# Antibody mutations against an HPt domain-containing protein

The target, an HPt domain-containing protein from Paracoccaceae: MTMVFEFRPSERIVIDTATLGDLFTRLGDRGAEDFVMETVEAISDTLAEVDGLLRKDRMDEIAPRAQRVSKLSAAIGLTSLARVSRDMGIAARRGDLVAYRAVWERLVRIGDRSLAQVWEVPGLSV

The starting antibody Fv, numbered sequentially along each chain: VH: QVQLVQSGAEVKKPGASVKVSCKASGYTSTPGPVNWMRQAPGQGLEWMGWIRLSDGVTTYADKFQGRVTFTLDTSISTAYMELSRLRSDDTAVYYCARRYVNRFTRSKEYWGQGTLVTVSS VL: DVVMTQSPLSLPVTLGQPASISCRSSQSLLQLDVLNLLHWYLQKPGQSPQLLINLASSRASGVPDRFSGSGSGTDFTLKISRVEAEDVGVYYCMQRVQRPRTFGQGTKLEIK

Backbone model:
Amino acid sequence: MTMVFEFRPSERIVIDTATLGDLFTRLGDRGAEDFVMETVEAISDTLAEVDGLLRKDRMDEIAPRAQRVSKLSAAIGLTSLARVSRDMGIAARRGDLVAYRAVWERLVRIGDRSLAQVWEVPGLSV
Amino acid sequence: QVQLVQSGAEVKKPGASVKVSCKASGYTSTPGPVNWMRQAPGQGLEWMGWIRLSDGVTTYADKFQGRVTFTLDTSISTAYMELSRLRSDDTAVYYCARRYVNRFTRSKEYWGQGTLVTVSS
Amino acid sequence: DVVMTQSPLSLPVTLGQPASISCRSSQSLLQLDVLNLLHWYLQKPGQSPQLLINLASSRASGVPDRFSGSGSGTDFTLKISRVEAEDVGVYYCMQRVQRPRTFGQGTKLEIK
């Protein structure tokens, strides 16, 4: 029996506290909280669109959405999610079906952890 | 399916207080903050504020500051809005609403059915 | 407070024809050049409001694709490509860029 090993290194979640600090300075405490909440919602909506598009393999529609997730993530300091979303966009632009499906698996895991970390209270934060 | 069920209509005199409840029913694992809005008869929507479920932190629109209090009873999945020193122009339908966000689901927002509060002498 | 101005306030439409509703804000809703914090709601007769469009252009769950939102900054548009009887009601835009969150006056869409 041949065992198939899928190499999936542990993904470290990196949150840029300097970016978060800048938000609070520019927008004030309440403004920054609102912006983070709205940005998390936008990320979730965009990921739902990507999930729907994956079944259609429409790379031209996925790539700009991956870039949107990357920009939104970076804007609130979710550096790991921003990076993996950029990788998703690269794979989609290349039309590399195997690569972007593999990157999608990483994106889902990093996305779940990143969004959970934003709120800290399971089920009650968003 | 999530539903927000509000308490029944109330008739109050000027100067009194009213407390409207908003109970979540059905399955949910990702509740957002509870927002409160009102709508005077034949008029548009007005945001009153919200209460965050995770820590009970409140935000009130300036117009209602000092007259409105939001509270939670998490043991029965119920939020409350209390408005004091009622005036006739507080006559309105009061709504609670929660936004539900999940990573592969488009945004969904649930509104209670509304609670008519009539303030008359 | 951010003032939200809708136009028109009354919108009679023939079934099957397109409809367009404008919303203008007193200040930009484009936060940090990233998000337009503008949302559209529909309140059908006798019902609670329901979210229609999230963040200027993203349809909420269950919303038919005949509804579309566009615009950025201070000027936003909701379009219905083909009006159906179930689209009757009052449409509101709402901003979430600052507190208090504020709604437009509403646009009453009705079939003529």

All structures and mutation effects here are computed predictions, not measurements.

## The heavy-chain loops and CDR-L3

Round 1. Is the heavy-chain P31G variant predicted to bind worse than the starting design, our first reference?

Result: No, they are comparable, and the reference stays. In CDR-H1, Pro31 has no stable target contact, and glycine only grazes target Trp119. Heavy-chain Thr59 loses its hydrogen bond to target Arg30 at no apparent cost.

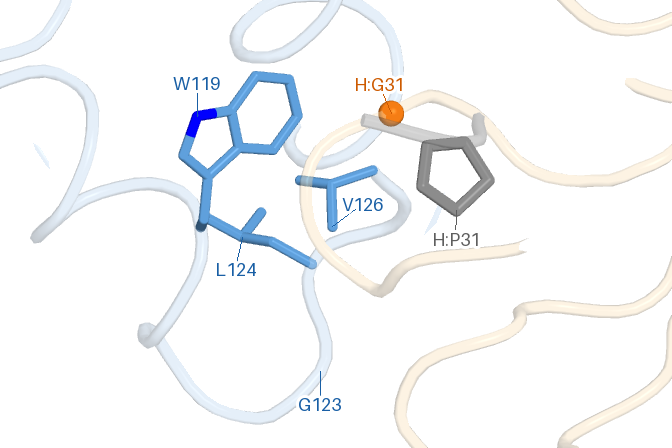
Heavy-chain P31G, with the old side chain gray, the new one orange, and target Trp119, Gly123, Leu124 and Val126 blue. Here and below, any dashes link polar atoms that lie close in one sampled model; the text counts only contacts that most of the models share.

Round 2. Do heavy-chain R52K and light-chain R96K together make a better binder than the reference?

Result: Yes, predicted binding is far better, and this variant becomes the reference. In CDR-H2, Lys52 keeps arginine's salt bridge to target Glu33. In CDR-L3, Lys96 keeps the packing and salt bridge with target Glu38 but gives up the bridge to Glu41.

Light-chain His39 gains a hydrogen bond to target Glu38, and light-chain Val34 now meets target Ala75, while heavy-chain Thr59 loses its bond to target Arg30. The slimmer lysines may let the loops settle better while retaining their charge, but neither mutation can be credited alone.

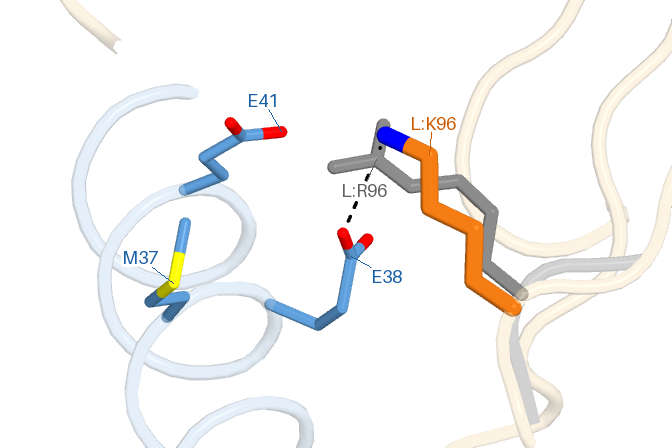
Light-chain R96K beside target Met37, Glu38 and Glu41.

Round 3. True or false: heavy-chain R106P makes the antibody a weaker binder.

Result: False; predicted binding hardly shifts, and the reference stands. Arg106 in CDR-H3 only brushes target Asp45, Ala48 and Glu49, whereas proline rests against Ala48. That gain may be offset by lost packing between light-chain Val34 and target Leu72, and between light-chain Lys96 and target Glu38.

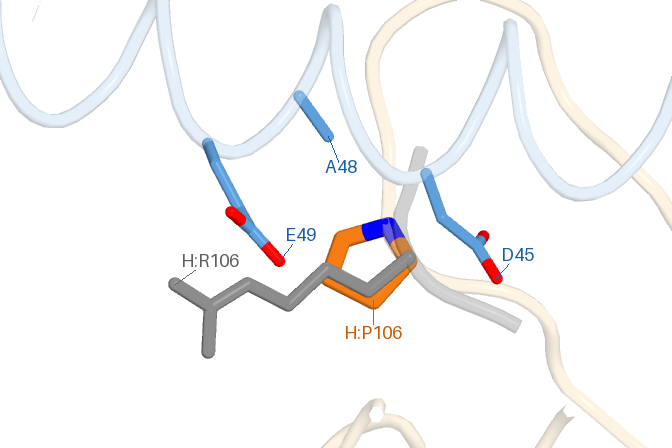
Heavy-chain R106P beside target Asp45, Ala48 and Glu49.

## CDR-L1 and the target's acidic helix

Round 4. Does combining light-chain L32Y and D33E impair binding?

Result: Yes, modelled binding is impaired, so neither is kept. In CDR-L1, Tyr32 preserves leucine's packing against target Leu23, Leu27 and Phe35 and adds a hydrogen bond to Arg26. However, light-chain Glu33 loses aspartate's backbone hydrogen bond with target Lys71, and light-chain Val34 leaves target Ala75. One or both larger side chains may unsettle the loop.

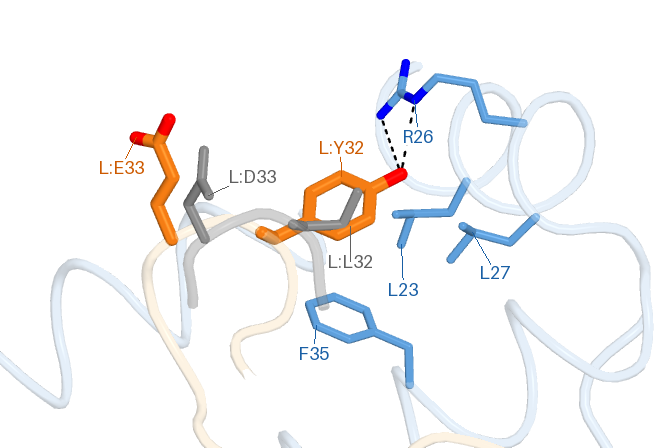
Light-chain L32Y and D33E with target Leu23, Arg26, Leu27 and Phe35.

Round 5. Weaker or stronger: the binder with heavy-chain S107R?

Result: Neither, by prediction, so Ser107 stays. This CDR-H3 serine hydrogen-bonds to target Asp45 through both backbone and side chain. Arginine keeps the backbone bond, forms salt bridges with target Glu38, Glu41 and Asp45, and lies against Glu41. Meanwhile, light-chain Asn54 loses its bond to target Asp45 and light-chain Val34 leaves target Leu72, which may cancel the gain.

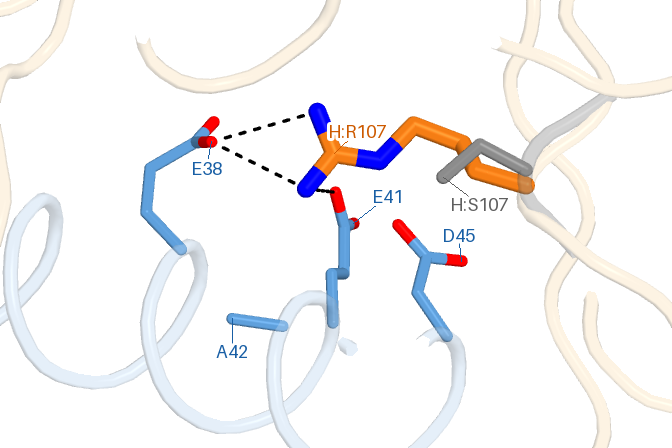
Heavy-chain S107R near target Glu38, Glu41, Ala42 and Asp45.

Round 6. If the reference acquires light-chain V34D and K96H, which way does binding move?

Result: Downward, the prediction suggests, and both are dropped. Val34 nestles against target Phe35, Leu72 and Ala75, whereas aspartate makes a salt bridge and a backbone hydrogen bond with target Arg68. His96 touches and hydrogen-bonds to target Asp34 and Glu38 but lacks lysine's salt bridge.

The antibody also shifts on the target. Light-chain Leu32 trades target Leu27 for Lys71 and Ala75, and light-chain Asp33 and Leu35 lose their contacts with target Lys71 and Glu38, respectively. Placing a charge at a hydrophobic patch, removing one beside an acid, or both could be responsible.

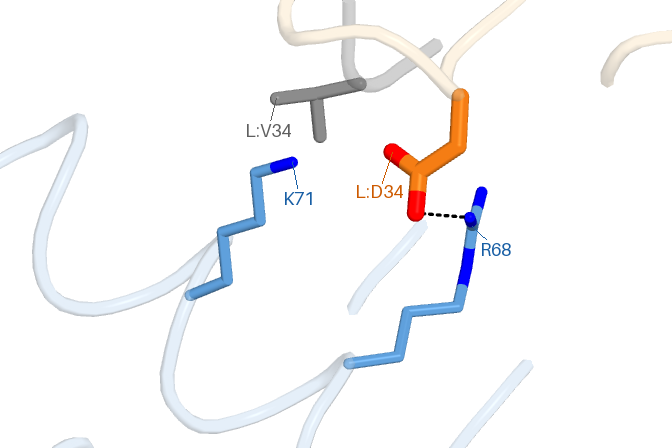
Light-chain V34D near target Arg68 and Lys71, with the old binder overlaid on the new pose.

## CDR-L3 and the light-chain framework

Round 7. Is the light-chain R99N variant worse at binding than the reference?

Result: Yes, it is predicted to be worse and is set aside. Arg99 in CDR-L3 forms salt bridges with target Glu33 and Asp34 and lies against target Arg30 despite their like charges. The shorter, neutral asparagine makes no lasting contact, which probably explains the decline. Light-chain His39 and Leu32 also lose target Glu38 and Leu27, respectively, though light-chain Val34 gains target Lys71.

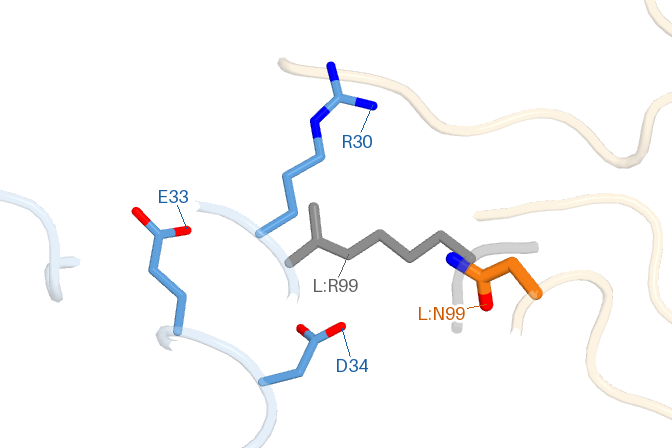
Light-chain R99N beside target Arg30, Glu33 and Asp34.

Round 8. Is the light-chain N54R version a better binder than the reference?

Result: No, they are predicted to be on par, and Asn54 stays. This framework residue exchanges a hydrogen bond to target Asp45 for salt bridges with Glu38, Glu41 and Asp45, plus packing on Glu41. Light-chain Val34 loses target Leu72. As in round 5, extra positive charge seems to add little beside acids that already have partners.

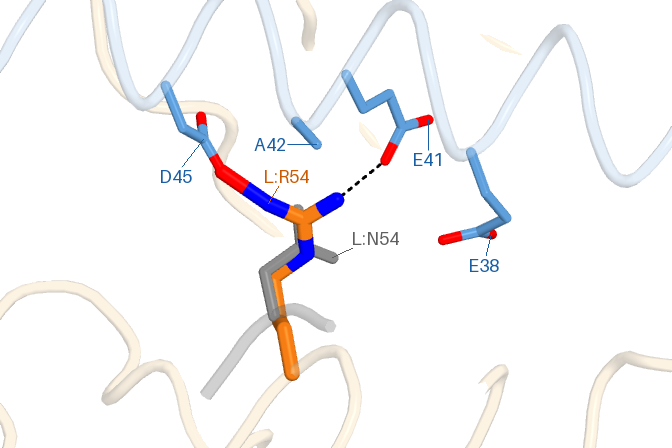
Light-chain N54R near target Glu38, Glu41, Ala42 and Asp45.

Round 9. True or false: light-chain R99S weakens binding.

Result: True, computed binding weakens, so Arg99 remains. Like asparagine, serine holds none of arginine's contacts with target Arg30, Glu33 and Asp34, and light-chain His39 again loses target Glu38. Heavy-chain Thr59 regains its hydrogen bond to target Arg30, apparently too little to compensate. Both replacements suggest that this position needs reach and positive charge.

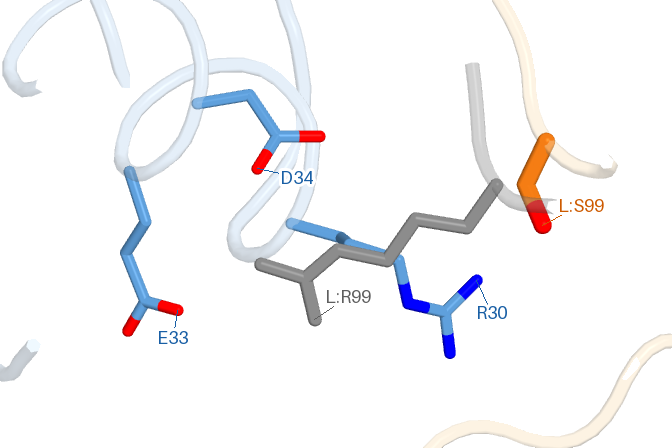
Light-chain R99S beside target Arg30, Glu33 and Asp34.

## CDR-H2 and CDR-H3

Round 10. Do heavy-chain S54Q and R106P together impair binding?

Result: No; predicted binding is left intact, and the reference is unchanged. Neither serine nor glutamine at CDR-H2 position 54 engages the target consistently. Pro106 again replaces arginine's glancing contacts with packing against target Ala48, to no evident benefit.

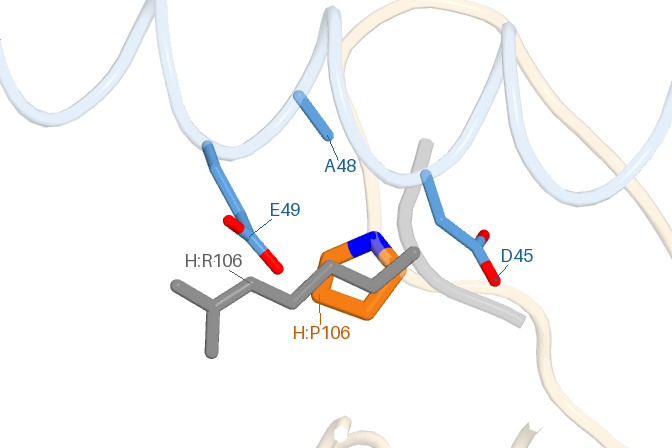
Heavy-chain R106P with target Asp45, Ala48 and Glu49.

Round 11. Weaker or stronger: the binder with heavy-chain R106K?

Result: Stronger, by prediction, and it becomes the reference. Where arginine only skims the helix, lysine lies against target Asp45 and Ala48 and forms a salt bridge with Glu49. Neighboring heavy-chain Thr105 gains a backbone hydrogen bond to target Ser44. Since arginine is also positive, and proline's packing brings no gain, the advantage probably lies in how lysine fits and places its charge.

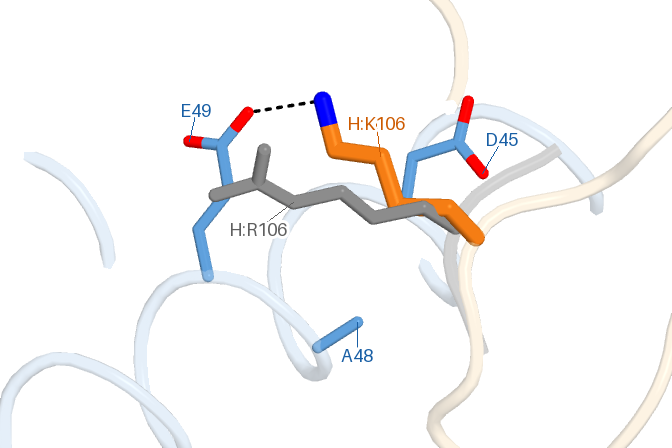
Heavy-chain R106K with target Asp45, Ala48 and Glu49.

Round 12. If the reference acquires heavy-chain L53P, which way does binding move?

Result: Probably nowhere; the prediction stays flat, and Leu53 is retained. This CDR-H2 leucine only grazes target Val126, so little seems to be lost when proline makes no regular contact.

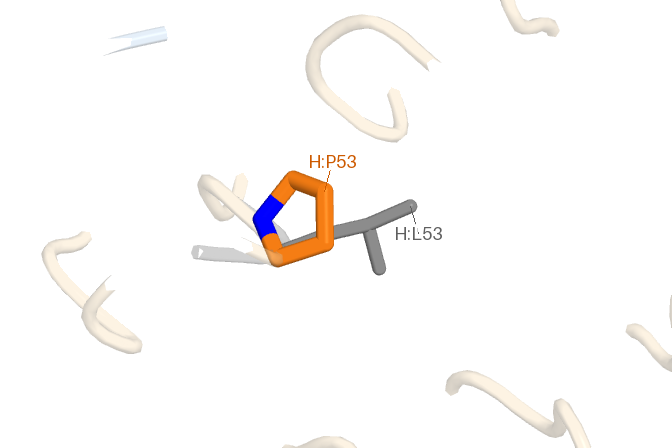
Heavy-chain L53P, with no target residue near enough to be drawn.

## CDR-L2, CDR-L3 and the target's C-terminal loop

Round 13. Is the light-chain L55A variant worse at binding than the reference?

Result: No, it is predicted to be better, and it becomes the reference. Leu55 in CDR-L2 rests on target Ala42, while alanine has no persistent contact. Light-chain Leu32 also loses target Leu27, but heavy-chain Ser54 gains a backbone-to-backbone hydrogen bond with target Val126. The local contacts do not explain the improvement; less bulk may allow a better fit elsewhere.

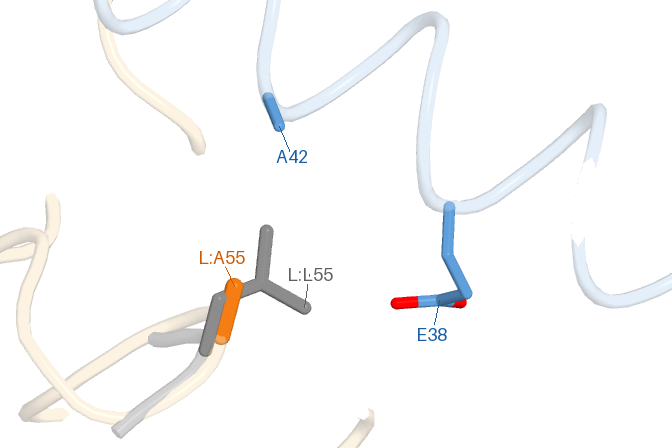
Light-chain L55A near target Glu38 and Ala42.

Round 14. Does light-chain K96Y give a better binder than the reference?

Result: No, its predicted binding is far poorer, and Lys96 stays. Tyrosine still lies against target Glu38 but cannot form lysine's salt bridge. Heavy-chain Ser54 and Thr105 lose their hydrogen bonds to target Val126 and Ser44, respectively. Light-chain Arg101 now pairs with target Glu38, and heavy-chain Lys52 touches target Ser125, without making up the loss. A bulky, neutral ring seems ill suited to this acidic site.

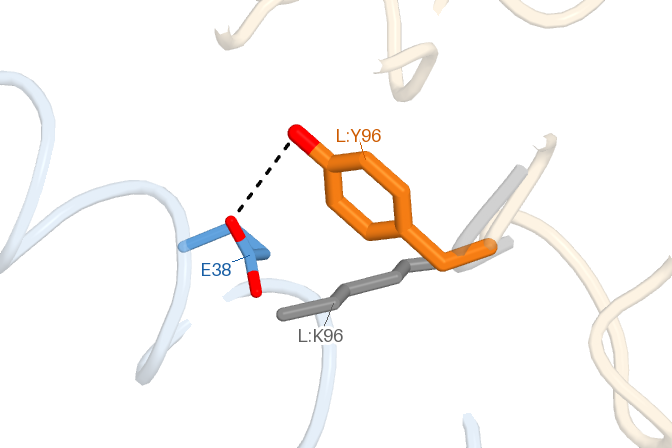
Light-chain K96Y beside target Glu38.

Round 15. True or false: heavy-chain L53P weakens binding now that light-chain Ala55 is in place.

Result: False; modelled binding scarcely changes, and the reference stands. Leucine and proline both just brush target Val126, consistent with a side chain at the edge of the interface.

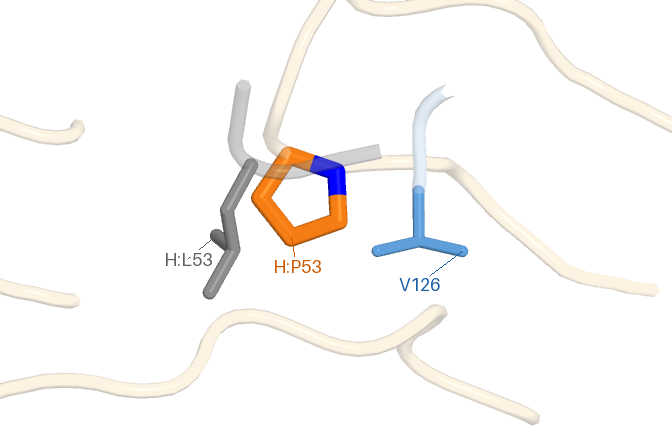
Heavy-chain L53P near target Val126.

## The whole interface

The best design overall comes from round 13 and carries heavy-chain R52K and R106K with light-chain L55A and R96K. It is predicted to bind far better than the starting design, and its interface is modelled with confidence.

Its sequence: VH: QVQLVQSGAEVKKPGASVKVSCKASGYTSTPGPVNWMRQAPGQGLEWMGWIKLSDGVTTYADKFQGRVTFTLDTSISTAYMELSRLRSDDTAVYYCARRYVNRFTKSKEYWGQGTLVTVSS VL: DVVMTQSPLSLPVTLGQPASISCRSSQSLLQLDVLNLLHWYLQKPGQSPQLLINAASSRASGVPDRFSGSGSGTDFTLKISRVEAEDVGVYYCMQKVQRPRTFGQGTKLEIK

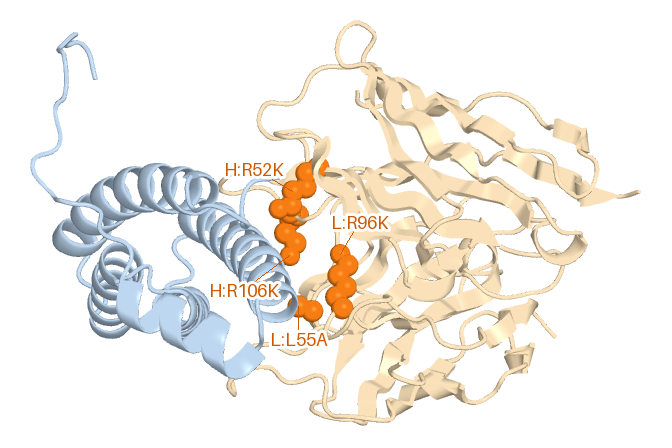
The final complex, with the target pale blue, the binder pale orange and the side chains that differ from the start as orange spheres.

The predictions favor well-placed positive side chains facing the target's acids: heavy-chain Lys52 at target Glu33, heavy-chain Lys106 at target Glu49, light-chain Lys96 at target Glu38, and light-chain Arg99 at target Glu33 and Asp34. Heavy-chain Arg99 and Arg103 also pair with target Glu41 and Asp112, respectively, and heavy-chain Phe104 rests on target Leu47 and Val108, though these positions are untested.

In CDR-L1, the favored design keeps hydrophobic Leu32, Val34 and Leu35 against the patch around target Phe35 and Leu72. At light-chain position 55, small alanine is preferred to leucine.

The predictions argue against short, neutral residues at light-chain position 99, tyrosine at light-chain position 96, and the light-chain pairs L32Y with D33E and V34D with K96H. Extra arginines at heavy-chain position 107 or light-chain position 54 bring no predicted gain, so the placement of positive charge appears to matter more than its amount.